# Designing a minibinder against a Legionella IcmL-like protein

A proline set within a helix is the landmark of this site on the IcmL-like protein from Legionella. The helix lies beside a target strand whose backbone is available for pairing, and a 69-residue minibinder is modelled against both. Every structure and effect described here is predicted, and none rests on binding measurements.

Target sequence: MNKKYFCCMLFLSLYFSSIAHSFGDSYVTDWTQKTLIETLSASYFDTPQDVALVRKKYSQAAWEPMSAFFNKELKMIDKQKLVIHPKPLTEPKITNLTDCISDQCWRVNQSFNIPELHMNIDFSLLVVSASPSGDSPFLIQSVNMNVHHY

Starting binder: DEDVTIGNLYIVEKLGDDKYRLTVKTKLKRSDGSIEILREREEIVTKSVVDELVAWGFLEEDDDVIIYN

A model of the two together, with the target as the first chain:
Amino acid sequence: MNKKYFCCMLFLSLYFSSIAHSFGDSYVTDWTQKTLIETLSASYFDTPQDVALVRKKYSQAAWEPMSAFFNKELKMIDKQKLVIHPKPLTEPKITNLTDCISDQCWRVNQSFNIPELHMNIDFSLLVVSASPSGDSPFLIQSVNMNVHHY
Amino acid sequence: DEDVTIGNLYIVEKLGDDKYRLTVKTKLKRSDGSIEILREREEIVTKSVVDELVAWGFLEEDDDVIIYN
Repeated sequence: MNKKYFCCMLFLSLYFSSIAHSFGDSYVTDWTQKTLIETLSASYFDTPQDVALVRKKYSQAAWEPMSAFFNKELKMIDKQKLVIHPKPLTEPKITNLTDCISDQCWRVNQSFNIPELHMNIDFSLLVVSASPSGDSPFLIQSVNMNVHHY
Repeated sequence: DEDVTIGNLYIVEKLGDDKYRLTVKTKLKRSDGSIEILREREEIVTKSVVDELVAWGFLEEDDDVIIYN
């Protein structure tokens, strides 16, 4: 059994390398959703180090609207000792690419519900390839949000 | 109920050869059309940075001042 897993893991590792170079769209959308969930999963006990790990996935221009949104909500999260559980409302989808100079950028849209804050958020993100030497395959270059409080 | 949009507004002013002032305002727009500036920064950038912003559709050229929502 362990030898079967070792062979399968080795084959999957080689296969993943090929897929990463060939199937950017699903890889980008999956990465984007995971990143948004990490970003939105805030709690009253978050540390600066927790934030710094997520922050690395955003350009300064993208982080500014994201952090401004959180600054408006941080008081309630701290006061009420909230732990945020974001729920995807839609699948992440790539839309019109005509605004990109290169094949290495994507406009990704996805909506989330945050029940603890009584809101839905529609995200529109510009996602770009990151430096090969970086910790992440992509970078969020811009963030636009439509926030609906209910 | 309240709907708001949060995003950046970019303003670029040409200062000279390969020298531009970039102002980035993080704005919140409410459903009644009112706008609140949540953050603002300025930095001096090169033309390559400006060209990148134009390429991504964040800027349009208009004289020496470029404004985009």

At the outset, the binder's first strand pairs with the target through backbone hydrogen bonds from E2 to H149, V4 to V147 and I6 to M145. Binder I6, N8 and T26 rest against the proline, target P65, while binder W56 and F58 lie near target L126. Each mutant is compared with the parent sequence, meaning the best design so far, and its substitutions are kept only if it comes out ahead.

1. D3T comes out far ahead in the prediction and becomes the parent sequence. Binder D3, in the pairing strand, hydrogen-bonds to and packs against target H148. T3 only grazes V147 and H148, and binder D1 takes over the hydrogen bond. Threonine suits a strand better than aspartate does, so the gain may come from steadier pairing.

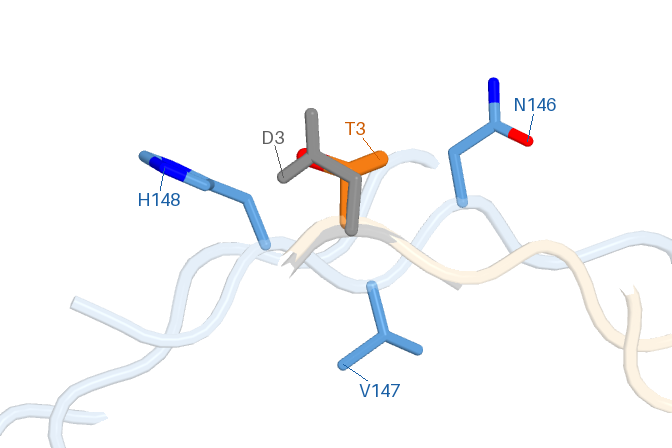
D3T beside target N146, V147 and H148, with the old side chain gray, the new one orange and target residues blue. Only one of the repeated predictions is pictured each time, with dashes for its possible hydrogen bonds; the discussion ignores those that don't recur across predictions.

2. E2L/V4Q/T5Y is predicted to weaken binding sharply. In the parent, E2 and V4 pair with target H149 and V147, and T5 hydrogen-bonds to N146. The mutant has no reliable bound model. Replacing two strand-favoring, beta-branched residues may undermine the pairing, though the three substitutions cannot be judged separately.

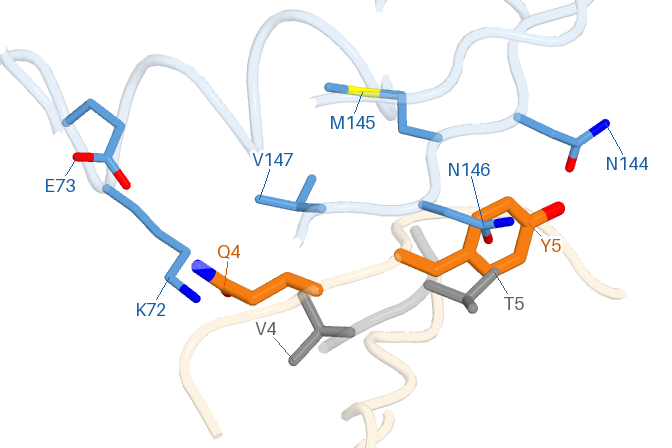
V4Q and T5Y near target M145, N146 and V147.

3. K27Y/F58L/E61P outperforms the parent in silico, and all three substitutions are kept. None of the old residues holds a steady target contact in this parent. Now L58, in a binder loop, packs against target L126 and S142, while Y27 brushes N144 and P61 makes no lasting contact. Leucine may fit that patch better than phenylalanine, but the credit belongs to the set.

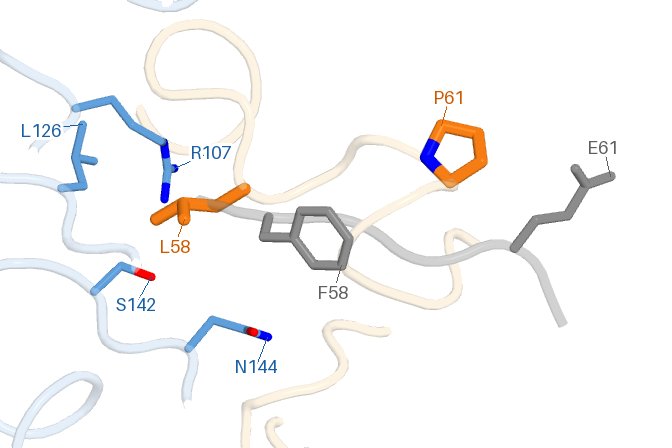
F58L and E61P with target R107, L126, S142 and N144.

4. D18N/V54I/A55S comes out level with the parent. In the binder's helix, A55 packs on target I101, whereas S55 forms a backbone hydrogen bond with it and I54 grazes it. Position 18 has no steady contact either way. Binder Y27 and G57 gain hydrogen bonds to target N144 and D99, yet the added bonds bring no net predicted benefit.

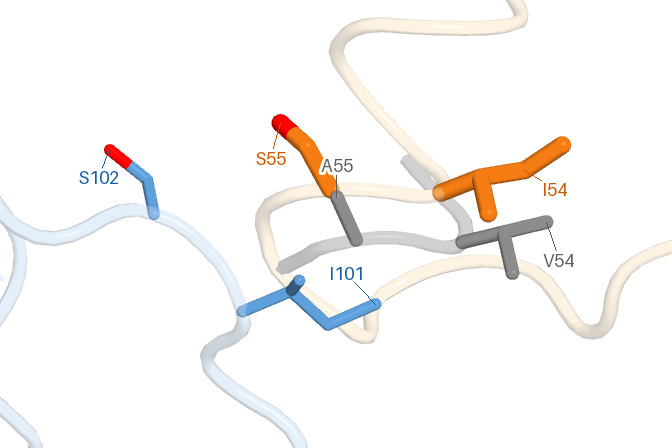
V54I and A55S beside target I101 and S102.

5. V4E/L38R/L58Y is expected to be a much weaker binder. The parent's V4 pairs with target V147, L38 packs on A68, and L58 packs on L126 and S142. No dependable pose emerges for the mutant. Two nonpolar side chains become charged and a third grows bulkier, any of which could spoil a close fit.

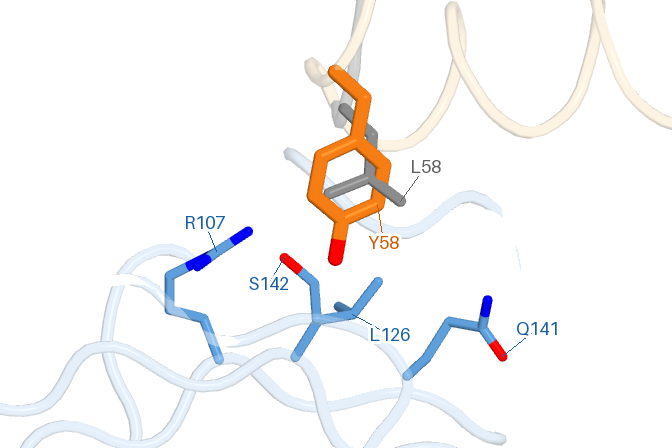
L58Y near target R107, L126, Q141 and S142.

6. L9I/V54I/A55S leaves predicted binding about the same. Positions 9 and 54 lack steady target contacts before and after. S55 gives up alanine's packing on target I101 and only skims D99 and C100, while binder L38 loses target A68. The backbone bond seen in mutant 4 is absent, so serine does not guarantee it.

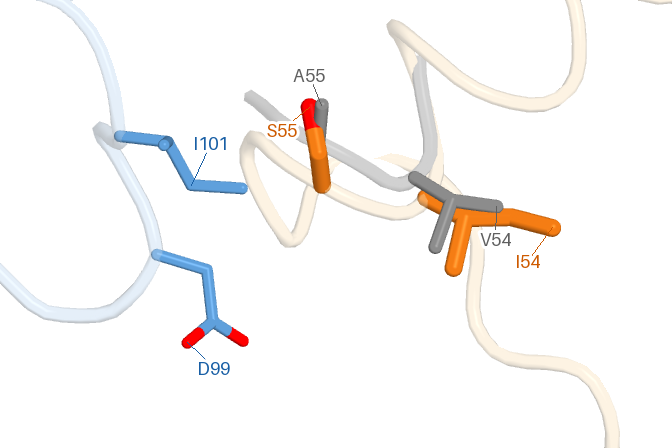
V54I and A55S with target D99 and I101.

7. With E52Q/A55S/L59V, predicted binding is stronger, and this becomes the parent sequence. Here S55 both packs on target I101 and bonds to its backbone. Binder W56 gains packing on C105 and Y27 a hydrogen bond to N144, although L38 loses A68. Positions 52 and 59 have no steady contact in either form. Since two earlier mutants with A55S made no headway, its companions may matter, perhaps by adjusting how the helix sits.

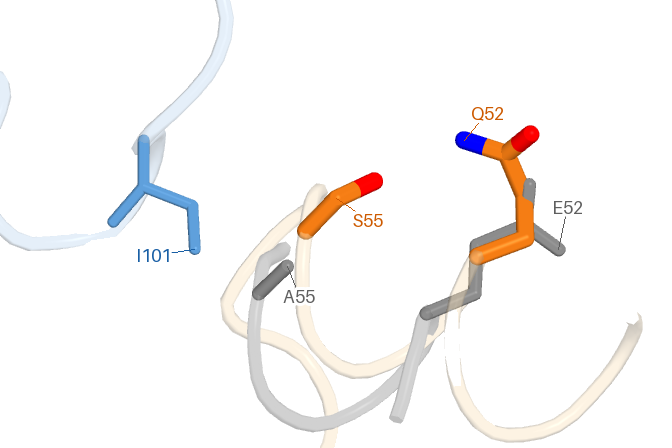
E52Q and A55S near target I101.

8. I6F/G7W is predicted to strengthen binding, and both substitutions are carried forward. I6 packs on target P65 and F69. F6 keeps these and the backbone bond to M145, and also packs against M66, V143 and M145. The ring appears to fill the nonpolar space between the target's helix and strand more fully. W7 only brushes N144, though replacing glycine may stiffen the binder's strand. Binder N8 shifts from target A61 and P65 to hydrogen bonds with V143 and N144, V4 gains packing on F69, and Y27 loses its bond to N144.

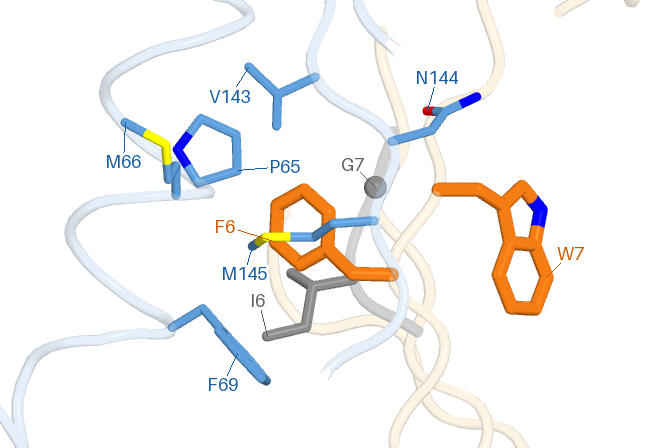
I6F and G7W with target P65, M66, F69, V143, N144 and M145.

9. E2Q/N8H comes out behind in the prediction. Q2 preserves the backbone bond to target H149. H8 keeps the hydrogen bond to V143 and packs on P65 and V143, but drops asparagine's bonds to N144. Binder R39 also loses its packing on target A68. The small amide at position 8 probably suits this polar strand edge better, although E2Q may contribute to the decline.

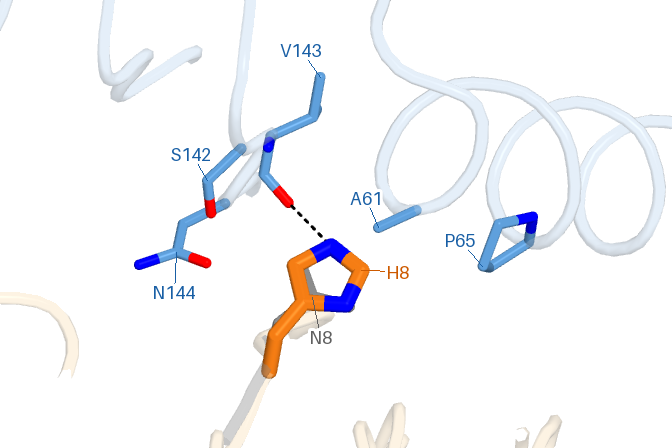
N8H among target A61, P65, V143 and N144.

10. D1H makes little difference in silico, so the parent stays. At the binder's N-terminus, D1 packs against and hydrogen-bonds to target H148. H1 rests on Y150 instead, and binder T3 picks up a hydrogen bond to H148. This end of the interface seems able to exchange one arrangement for another.

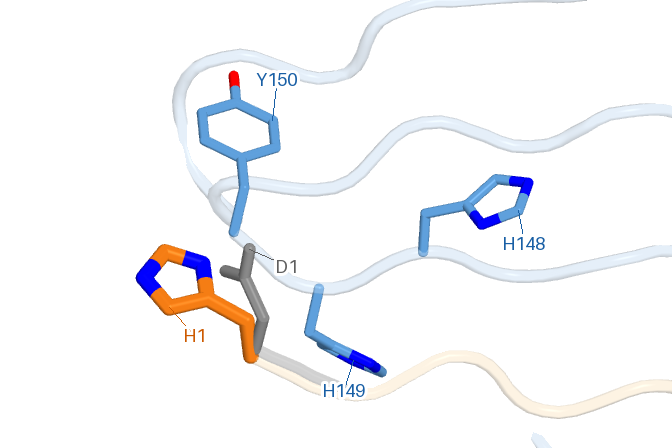
D1H beside target H148, H149 and Y150.

11. Y68W is expected to bind about as well as the parent. The position lies in the binder's fourth strand, where neither ring makes steady contact with the target. The extra aromatic surface apparently has nothing to engage.

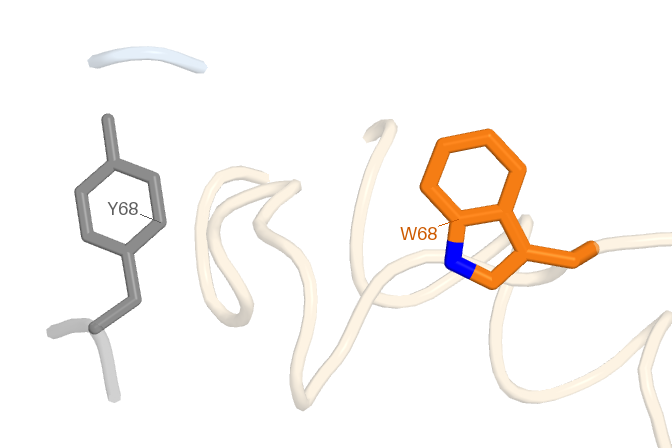
Y68W, with no target residue near enough to be drawn.

12. F6I/V54Y underperforms badly in silico. I6 retains target F69 and M145, including the backbone bond, but loses phenylalanine's packing on P65, M66 and V143. Binder R39 also loses its salt bridge to E64 and its contact with A68. Y54 packs on I101, which valine only grazed, and N8 gains a hydrogen bond to S142. The emptier space around position 6 is a likely cause, consistent with mutant 8, though V54Y could share the blame.

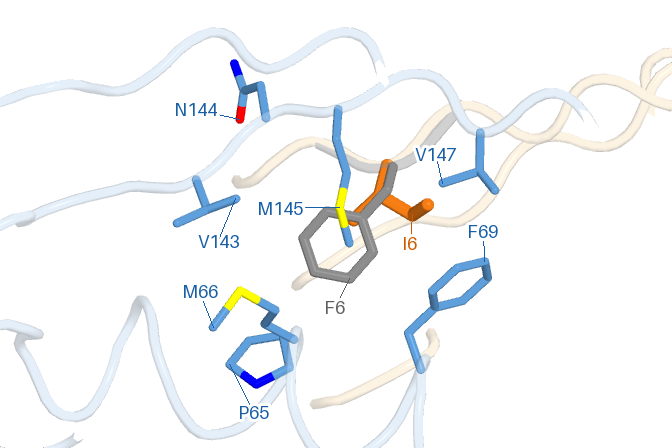
F6I with target P65, M66, F69, V143 and M145.

13. For F6H/L58I, predicted binding is far weaker. The parent's F6 sits between the target's helix and strand, and L58 packs on L126. The mutant cannot be placed with confidence. Histidine keeps a flat ring but brings polar nitrogens into nonpolar surroundings, a plausible cost, while isoleucine's different branching may also fit poorly.

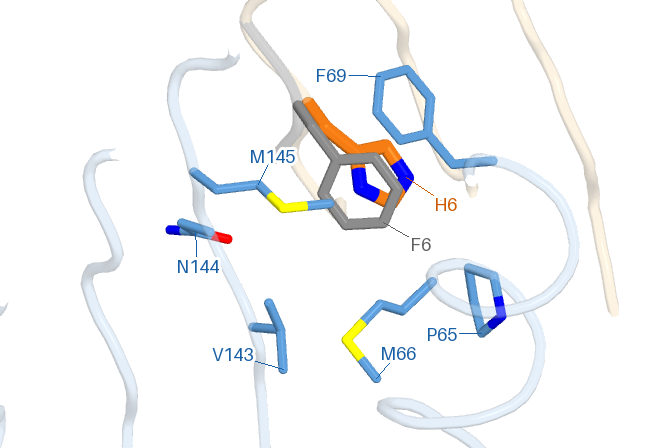
F6H facing target P65, M66, F69, V143 and M145.

14. V4I/F6Q/W56R falls far behind in the prediction. In the parent, V4 and F6 both pack on target F69, and W56 lies against C105, V128 and Q141. The mutant's bound position is uncertain. V4I is conservative, but the other two substitutions put a polar and a charged side chain on separate, largely nonpolar patches, probably weakening both anchors.

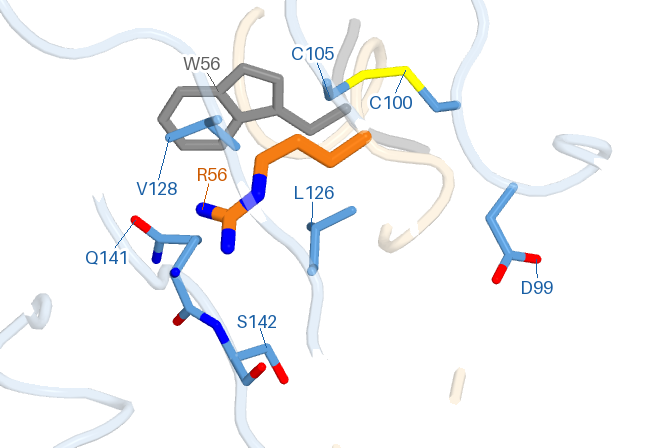
W56R near target C105, L126, V128 and Q141.

15. F6H/Y10R/R41G is expected to bind much more weakly. Besides F6, it replaces Y10, which hydrogen-bonds to the backbone and side chain of target Q141, and R41, which packs on Q60. No convincing complex results. F6H is shared with mutant 13, which casts suspicion on it without isolating it, and a glycine could also loosen the binder's third strand.

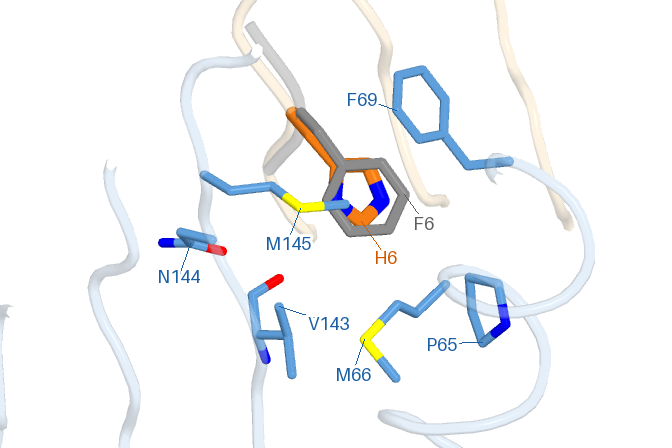
F6H beside target P65, F69, V143 and M145.

16. D1L/T5L/Y10L is predicted to weaken binding greatly. The original residues hydrogen-bond to target H148, N146 and Q141, respectively, and leucine's side chain can do none of this. Although F6 is intact, the mutant finds no reliable pose. Since position 1 tolerates histidine, the losses at 5 and 10 may matter more, but that remains an inference.

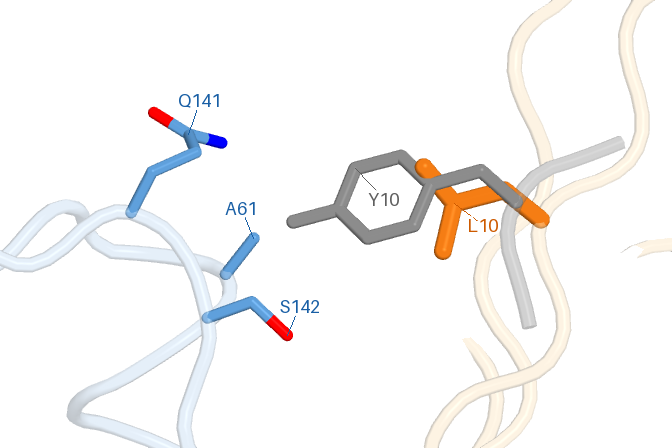
Y10L near target A61, Q141 and S142.

17. D1Y/F6W underperforms by a wide margin in silico. It replaces D1, a partner of target H148, and enlarges the ring lodged among P65, M66, F69, V143 and M145. No trustworthy bound model emerges. Tryptophan may be too large to fit while the strands stay paired, though an effect of D1Y cannot be excluded.

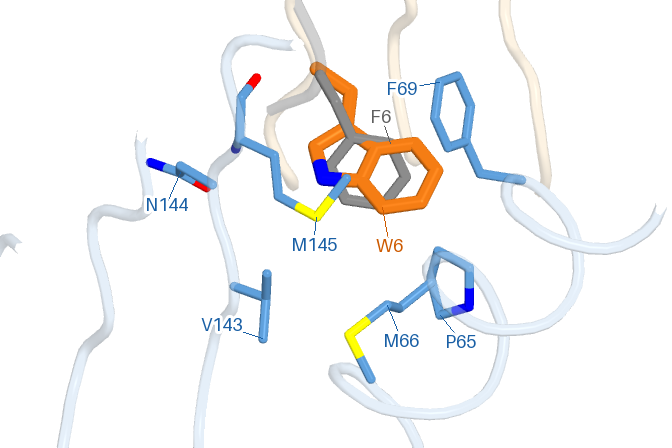
F6W with target P65, M66, F69, V143 and M145.

The best design overall is mutant 8, which carries D3T/I6F/G7W/K27Y/E52Q/A55S/F58L/L59V/E61P. It comes out far ahead of the starting binder in the prediction, and its interface is modelled with confidence.

Final binder: DETVTFWNLYIVEKLGDDKYRLTVKTYLKRSDGSIEILREREEIVTKSVVDQLVSWGLVEPDDDVIIYN

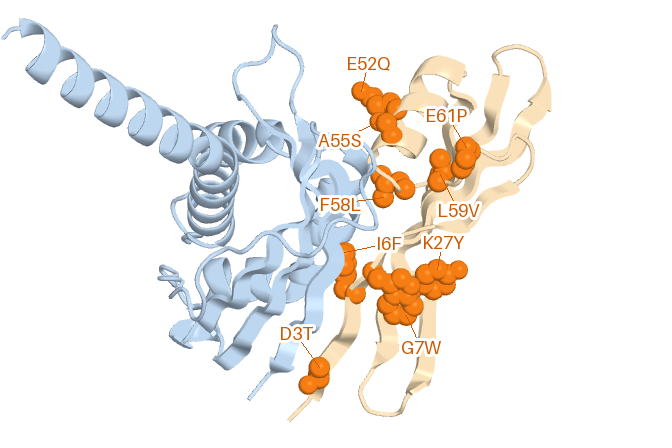
The final complex, with the target pale blue, the binder pale orange and side chains that differ from the start as orange spheres.

The predictions favor a binder that pairs with the target's strand, using the backbone of positions 2, 4 and 6 to meet H149, V147 and M145. Threonine is preferred to aspartate at binder position 3, the only gain traced to a single substitution. Phenylalanine is the favored residue at position 6, between target P65, M66, F69, V143 and M145. Nonpolar binder residues V4, L28 and L38 also cover target F69, and R39 forms a salt bridge with E64.

Along the target's strand, the favored design keeps side chains that can hydrogen-bond: binder T5 for N146, N8 for V143 and N144, and Y10 for Q141. A second nonpolar patch takes binder W56 against target C105 and V128 and L58 against L126, with the backbone of S55 bonding to I101 and S102 nearby.

The predictions argue against smaller, polar or bulkier replacements for F6, charges on the nonpolar contacts, and stripping the pairing strand of its hydrogen-bonding side chains. These cautions all come from mutants with several substitutions, so the blame at any one position is tentative.